Biochemist: The target is a DDE family transposase from Stella, possibly just one domain of it: MQNEELIGQEVETVAVFRTRWRIAEVYEGVDGIMYARLRRRGEESSLKTLALKTVMDRRRYSWGGRKGH

The starting binder is a nanobody, numbered sequentially along its chain: QVQLQESGGGLVQAGGSLRLSCAASGRTDSLVAMGWFRQAPGKEREFVAAVLLNVGITYYADSVKGRFTISRDNAKNTVFLQMNSLKPEDTAVYYCAGQERYRNIYLAKNFDYWGKGTQVTVSS

Here is the predicted structure of the unmutated complex.
């Protein structure tokens, strides 16, 4: 399923004050648009919901492997 | 606003390989995913493979996992389908498809742009 490939992926805000988030759920909303529920790394009770397009926007979130270089 | 053009189809013996290409032109920055569907005579289009263009995550139909690989070249707005260990059951017209909004990627109805298709024929 499409959700299996996304769940568990981590993203980091592209900002001066960076925070890391894990994709915990991906679901289809009204009109068939995909949404993601993110949980903050190290603080899993802290969550937010974004349209998948926002999580995929590299101007807003960095994906995979850039950390520590 | 987006045009898709497939190439690379043809006739190949079972066990052989082919590589399909799909070039996107026009307003290609609107695409969030590209993929491949196929249609054999008398059947509905079925999902083969797709990639999320911004992040590179890939998806495959169970029937092609381990044999087919989708990849992309973002510099040229091109996706590829490497098809190995081909079987007669893979015989179909292969269509490139493009998605403008993140929706269920397995469903043909959720793709906004389609190529004209390229024939792949696998002889036994």
């Amino acid at each position: 399923m499409q959700n299996e490939e996304l769940i568990g992926q981590e993203v980091e805000t592209v900002a001066v004050f960076r925070t890391r988030w894990r994709i915990a759920e991906v679901y289809e909303g009204v009109d068939g648009i995909m949404y993601a529920r993110l949980r903050r790394r190290g603080e899993e009770s802290s969550l937010k919901t974004l349209a998948l397009k926002t999580v995929m926007d590299r101007r807003r979130y960095s994906w995979g492997g850039r950390k520590g270089h | 606003q987006v045009q898709l053009q497939e190439s690379g189809g043809g006739l190949v013996q079972a066990g052989g390989s082919l590589r399909l290409s799909c070039a996107a032109s026009g307003r290609t920055d609107s695409l969030v995913a590209m993929g491949w569907f196929r249609q054999a005579p008398g059947k509905e289009r079925e999902f083969v493979a797709a990639v999320l263009l911004n992040v590179g995550i890939t998806y495959y139909a169970d029937s092609v996992k381990g044999r087919f690989t989708i990849s992309r070249d973002n510099a040229k707005n091109t996706v590829f389908l490497q098809m190995n260990s081909l079987k007669p059951e893979d015989t179909a017209v292969y269509y490139c498809a493009g998605q403008e909004r993140y929706r269920n990627i397995y469903l043909a109805k959720n793709f906004d742009y389609w190529g004209k298709g390229t024939q792949v024929t696998v002889s036994s």

How does it sit?

Structural biologist: All the structures and binding effects here are computed, not measured. The binder uses CDR2 and CDR3. In CDR2, Asn54, Val55, Ile57 and Tyr59 cover target Gln2, Glu5, Gln9, Met56, Arg58 and Trp63. In CDR3, Tyr102 pairs backbones with target Met34 and rests against the helix bearing Leu52, Lys53 and Met56. Binder Arg101 meets target Ile33, while Ile105 and Tyr106 reach the target's N-terminus.

Biochemist: What does the first step, Asn54→Ala/Leu107→Lys, do?

Structural biologist: Predicted affinity is higher. Ala54 gives up asparagine's hydrogen bond to the target's Met56 backbone but keeps its own backbone bond to Arg58. Leu107 had no lasting contact, whereas lysine grazes target Glu28. The opposite charges may help, though neither substitution can be credited alone. This becomes the reference, on which further steps build.

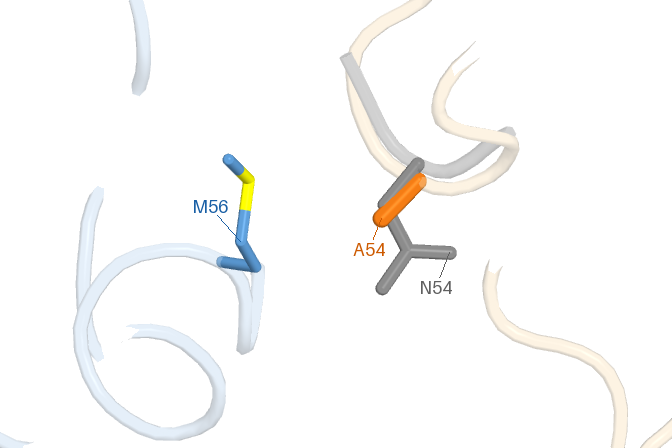
Asn54→Ala beside target Met56, with the old side chain gray, the new one orange and target residues blue. Only one of the repeated predictions is pictured each time, with dashes for its possible hydrogen bonds; some don't hold up in repeat predictions, and the text doesn't count them.

Biochemist: And Tyr102→Ile?

Structural biologist: It is predicted to weaken binding greatly. Tyrosine lies against target Leu52, Lys53 and Met56, while isoleucine yields no reliable placement of the binder. Perhaps a branched chain cannot replace the broad ring.

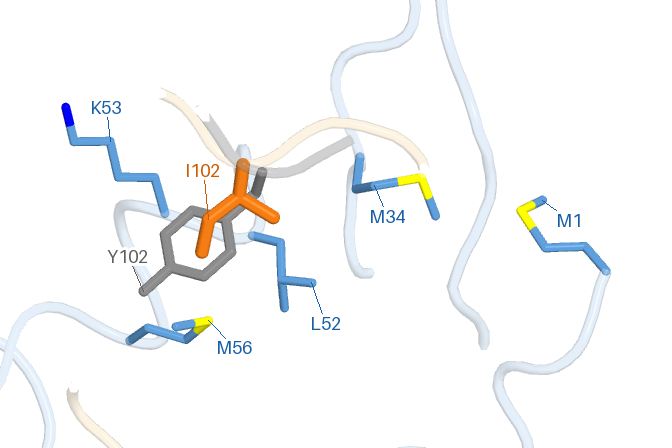
Tyr102→Ile with target Met34, Leu52, Lys53 and Met56.

Biochemist: What about Arg101→Met/Asn104→Asp?

Structural biologist: Predicted affinity is lower. Methionine meets target Ile33 as arginine did. Asn104 only brushed target Glu28 and Met34, but aspartate puts a negative charge near that glutamate, so repulsion is a plausible cause.

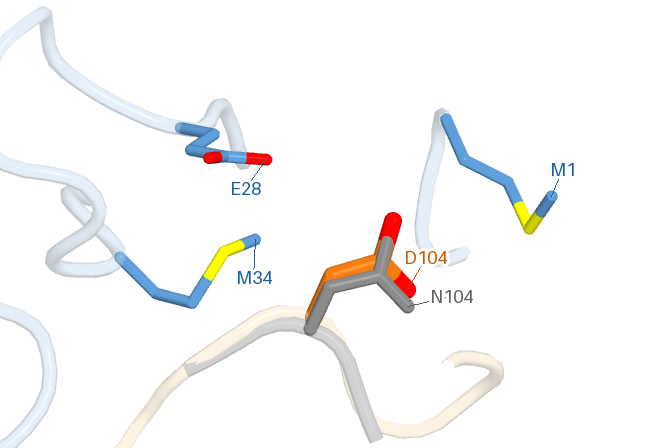
Asn104→Asp near target Glu28 and Met34.

Biochemist: How does Tyr59→Val fare?

Structural biologist: It is predicted to be harmless. Valine keeps tyrosine's contact with target Glu5 but loses Gln2, and small gains and losses elsewhere may cancel. The ring seems dispensable, but the reference stays.

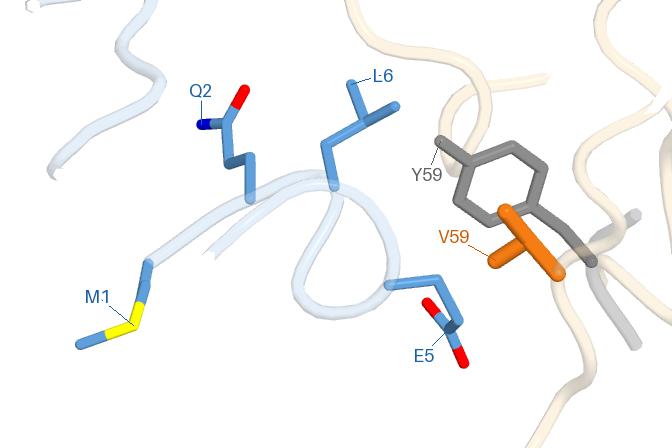
Tyr59→Val near target Gln2, Glu5 and Leu6.

Biochemist: Next is Ala54→Leu/Val55→Pro.

Structural biologist: Predicted affinity is far lower. Ala54 bonded to target Arg58 and Val55 nestled against Met56 and Trp63, but now the docking is uncertain. Proline could distort the loop, or leucine could crowd it.

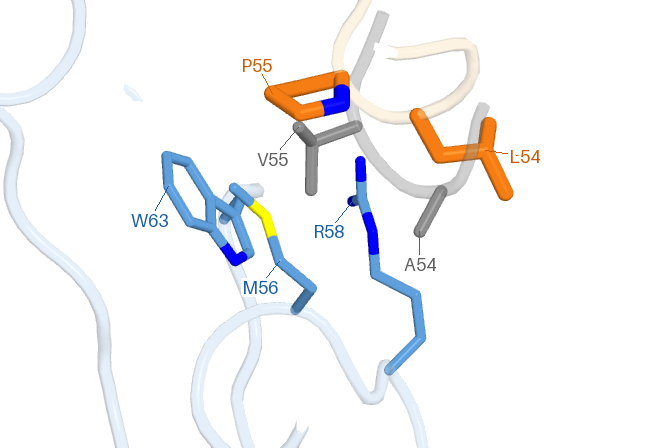
Ala54→Leu/Val55→Pro with target Met56, Arg58 and Trp63.

Biochemist: And Tyr102→Trp/Tyr106→Leu?

Structural biologist: The pair is predicted to be very harmful. It replaces both the ring against the target's Leu52 helix and the one against its Met1 and Gln2, and no dependable arrangement emerges. Tryptophan may be too large, but its effect isn't isolated.

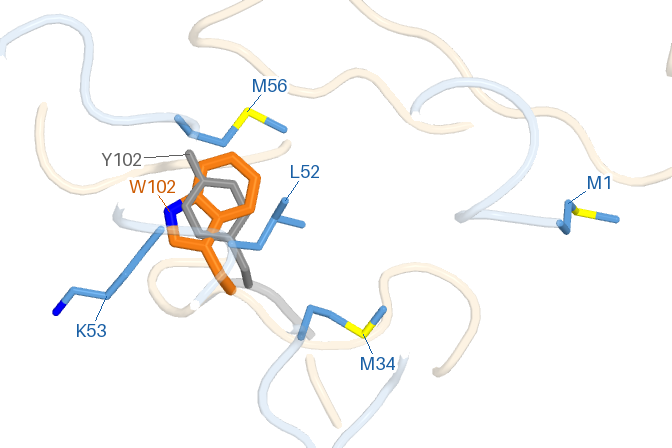
Tyr102→Trp with target Met34, Leu52, Lys53 and Met56.

Biochemist: What happens with Ile57→Gln/Asn104→Phe?

Structural biologist: Predicted affinity drops sharply. Ile57 sat among target Glu5, Leu6, Gln9 and Trp63, and Asn104 at the edge of Glu28. The new complex is too uncertain to read. A polar amide may suit the partly greasy site poorly, as may a bulky ring beside the glutamate.

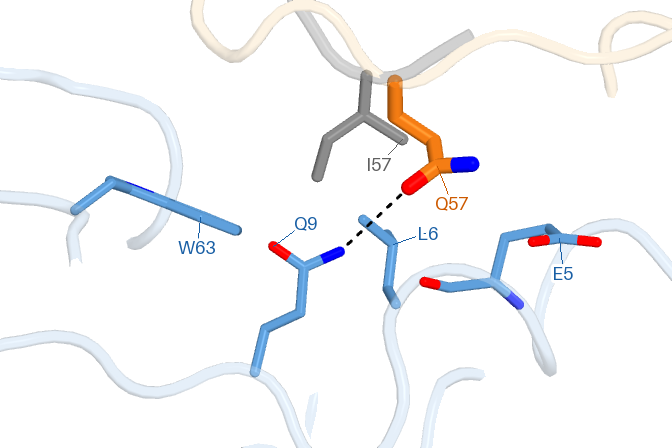
Ile57→Gln among target Glu5, Leu6, Gln9 and Trp63.

Biochemist: Then Tyr59→Trp/Arg103→Asn?

Structural biologist: That is predicted to weaken binding. Tryptophan keeps target Gln2 and Glu5. Arg103, however, hydrogen-bonded to the backbone of target Asp31 and Gly32 and leaned on Ile33, whereas Asn103 has only a backbone bond to Gln2. The binder shifts, gaining CDR1 contacts with target Arg58 and Arg59 while shedding some in CDR2. Arginine's long reach may help hold it in place.

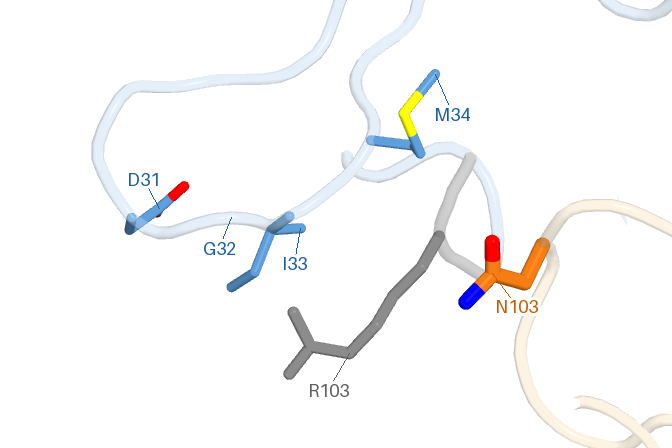
Arg103→Asn with target Asp31, Gly32 and Ile33.

Biochemist: How about Tyr102→Leu?

Structural biologist: Predicted affinity is much lower. As with isoleucine, the ring's contacts with target Leu52, Lys53 and Met56 give way to an ill-defined complex. Being hydrophobic is apparently not enough here.

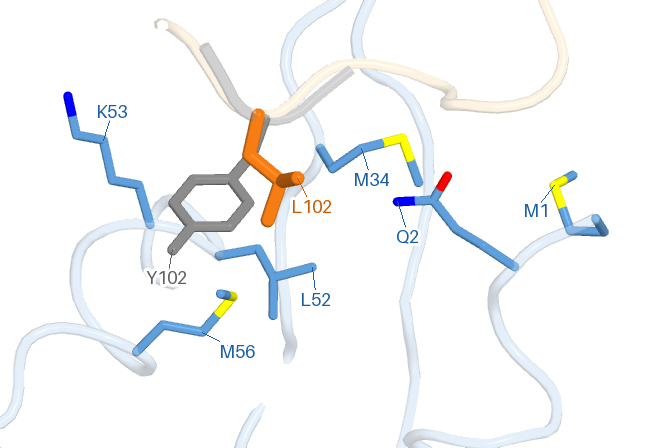
Tyr102→Leu with target Met34, Leu52, Lys53 and Met56.

Biochemist: And Tyr59→Asp/Tyr102→Val?

Structural biologist: Together they are predicted to be harmful. Asp59 loses target Gln2 and sets its charge near Glu5. Val102 still touches the target helix and Met34, but the backbone pairing goes, and binder Arg103 loses part of its hold. The contacts don't explain why this variant stays docked when those with isoleucine or leucine don't.

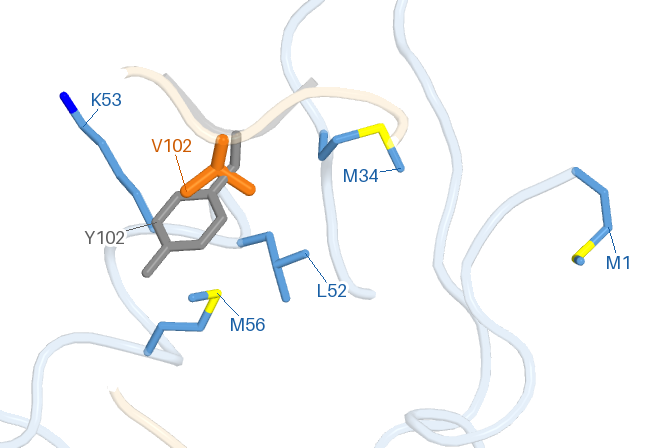
Tyr102→Val with target Met34, Leu52, Lys53 and Met56.

Biochemist: What does Leu52→Val/Asn104→Leu do?

Structural biologist: It is predicted to weaken binding severely. Binder Leu52 only skimmed target Leu6 and Met56, and Asn104 was similarly marginal, so the old contacts hardly explain why the binder finds no clear position. Both hydrophobic replacements of Asn104 fare badly, though each comes with another substitution.

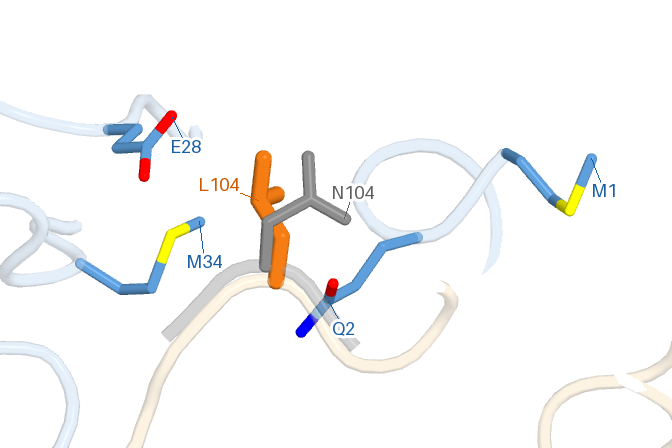
Asn104→Leu near target Glu28 and Met34.

Biochemist: And Val55→Phe/Tyr102→Asn?

Structural biologist: Predicted affinity falls a long way. Both original residues touched target Met56, and without them no trustworthy complex forms. Phenylalanine may overfill the space by target Trp63, while asparagine offers the helix little surface.

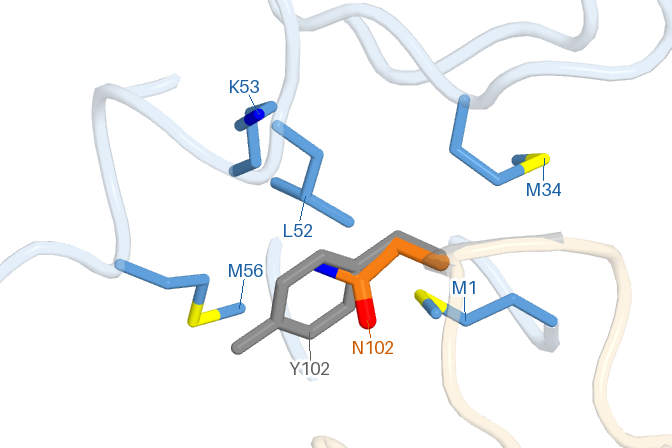
Tyr102→Asn laid onto the reference's pose, with target Met34, Leu52, Lys53 and Met56.

Biochemist: What about Leu52→Tyr/Glu100→Val?

Structural biologist: This is predicted to strengthen binding. Where the binder's leucine made glancing contact, tyrosine settles against the target's own Leu52 and Met56. Binder position 100 has no persistent contact either way, although removing its charge could matter. Both substitutions enter the reference.

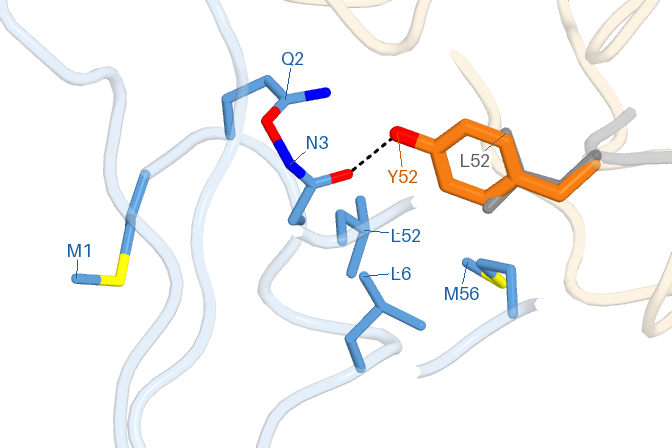
Leu52→Tyr in the binder, facing target Leu6, Leu52 and Met56.

Biochemist: Then Ala108→Pro?

Structural biologist: Predicted affinity is about the same. Neither residue engages the target. Neighboring Lys107 gains a salt bridge to target Glu28 without evident benefit, and alanine stays.

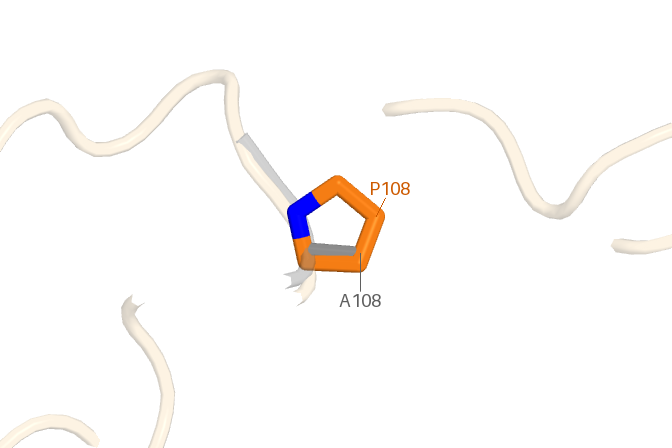
Ala108→Pro, with no target residue close enough to be drawn.

Biochemist: And Val55→Glu?

Structural biologist: It is predicted to be very harmful. Valine rested against target Met56 and Trp63, and with glutamate the binder's position is unresolved. Burying a charge against those nonpolar side chains is probably costly.

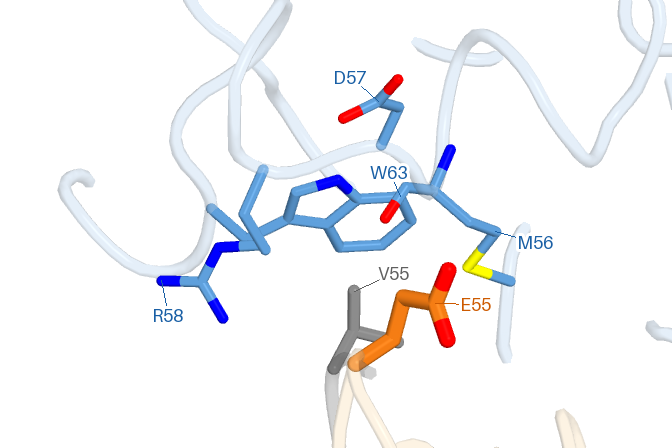
Val55→Glu laid onto the reference's pose, with target Met56, Asp57, Arg58 and Trp63.

Biochemist: How does Tyr52→Gln/Tyr106→Lys compare?

Structural biologist: Predicted affinity is essentially unchanged. Gln52 keeps target Met56 but loses Leu52. Lys106 trades tyrosine's contact with target Gln2 for Met1 and a salt bridge to Glu5, and Lys107 pairs with Glu28. Charge pairing may offset the lost packing. The reference stands.

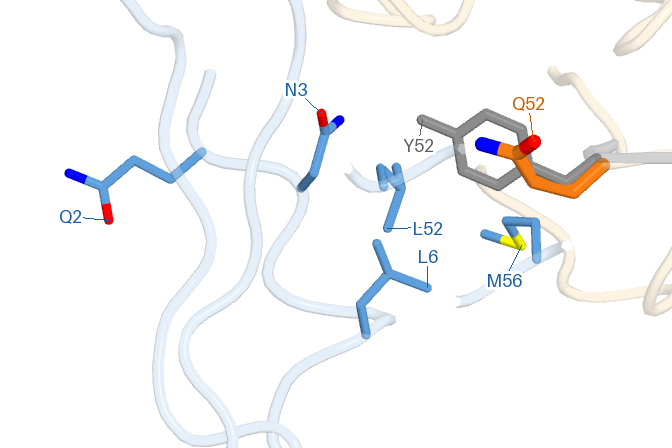
Tyr52→Gln in the binder, near target Leu6, Leu52 and Met56.

Biochemist: What about Tyr59→Ser?

Structural biologist: Predicted affinity is much higher. In the current reference, tyrosine hydrogen-bonds to target Asn3 and lies against it and Glu5. Serine instead hydrogen-bonds to Glu5. Binder Lys107 also bridges to target Glu28, while Ala54 loses its bond to Arg58. Since valine was neutral on an earlier reference, the short hydroxyl side chain may matter more than smallness alone. This is the new reference.

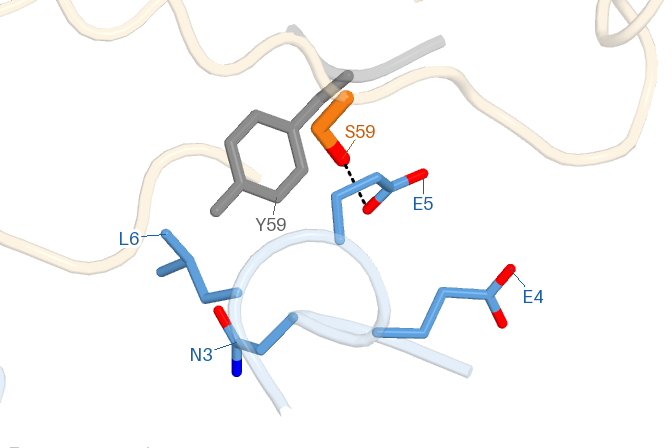
Tyr59→Ser with target Asn3, Glu4, Glu5 and Leu6.

Biochemist: And Tyr52→Pro/Val55→Phe?

Structural biologist: That is predicted to weaken binding drastically. Tyr52 covered target Leu6, Leu52 and Met56, with Val55 alongside at Met56 and Trp63, and the variant has no convincing fit. Proline may disturb CDR2, or phenylalanine may be too bulky.

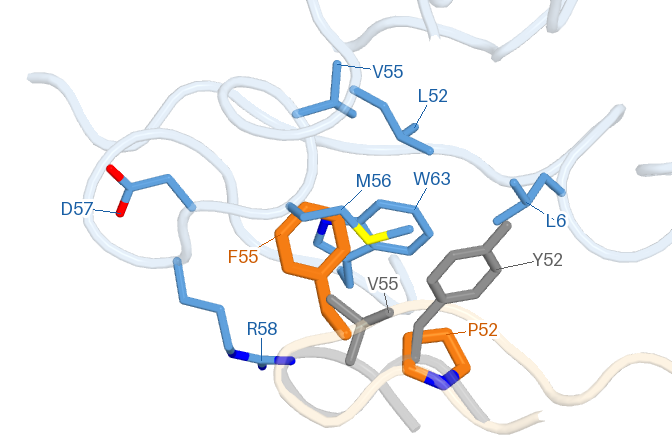
Tyr52→Pro/Val55→Phe laid onto the reference's pose, with target Leu6, Leu52, Met56 and Trp63.

Biochemist: Which design comes out best overall?

Structural biologist: The one carrying Leu52→Tyr/Asn54→Ala/Tyr59→Ser/Glu100→Val/Leu107→Lys, with a confidently modelled interface and far higher predicted affinity than the start: QVQLQESGGGLVQAGGSLRLSCAASGRTDSLVAMGWFRQAPGKEREFVAAVYLAVGITSYADSVKGRFTISRDNAKNTVFLQMNSLKPEDTAVYYCAGQVRYRNIYKAKNFDYWGKGTQVTVSS

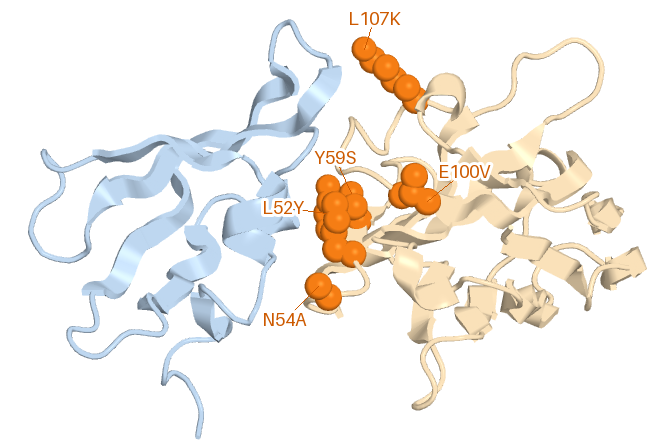
The final complex, with the target pale blue, the binder pale orange and side chains that differ from the start as orange spheres.

Biochemist: So what does this target want from a binder?

Structural biologist: The predictions favor a closely fitted nonpolar core over target Leu6, Leu52, Met56 and Trp63. On the binder, that means tyrosine at 102, also paired with the target's Met34 backbone, compact valine at 55 and hydrophobic isoleucine at 57. Tyrosine suits 52, though glutamine is tolerated alongside Lys106.

Around that core, they favor polar partners for the target's acidic residues: Ser59 for Glu5, Asn104 and Lys107 for Glu28, and framework Lys65 for Glu4. Binder Arg103 supplies the reach to the backbone of target Asp31 and Gly32.

The clearest things to avoid are replacing binder Tyr102 and putting glutamate at 55. From paired substitutions, and so less certainly, the predictions also disfavor acids at 59 or 104, hydrophobic bulk at 104, phenylalanine at 55 and proline at 52 or 55.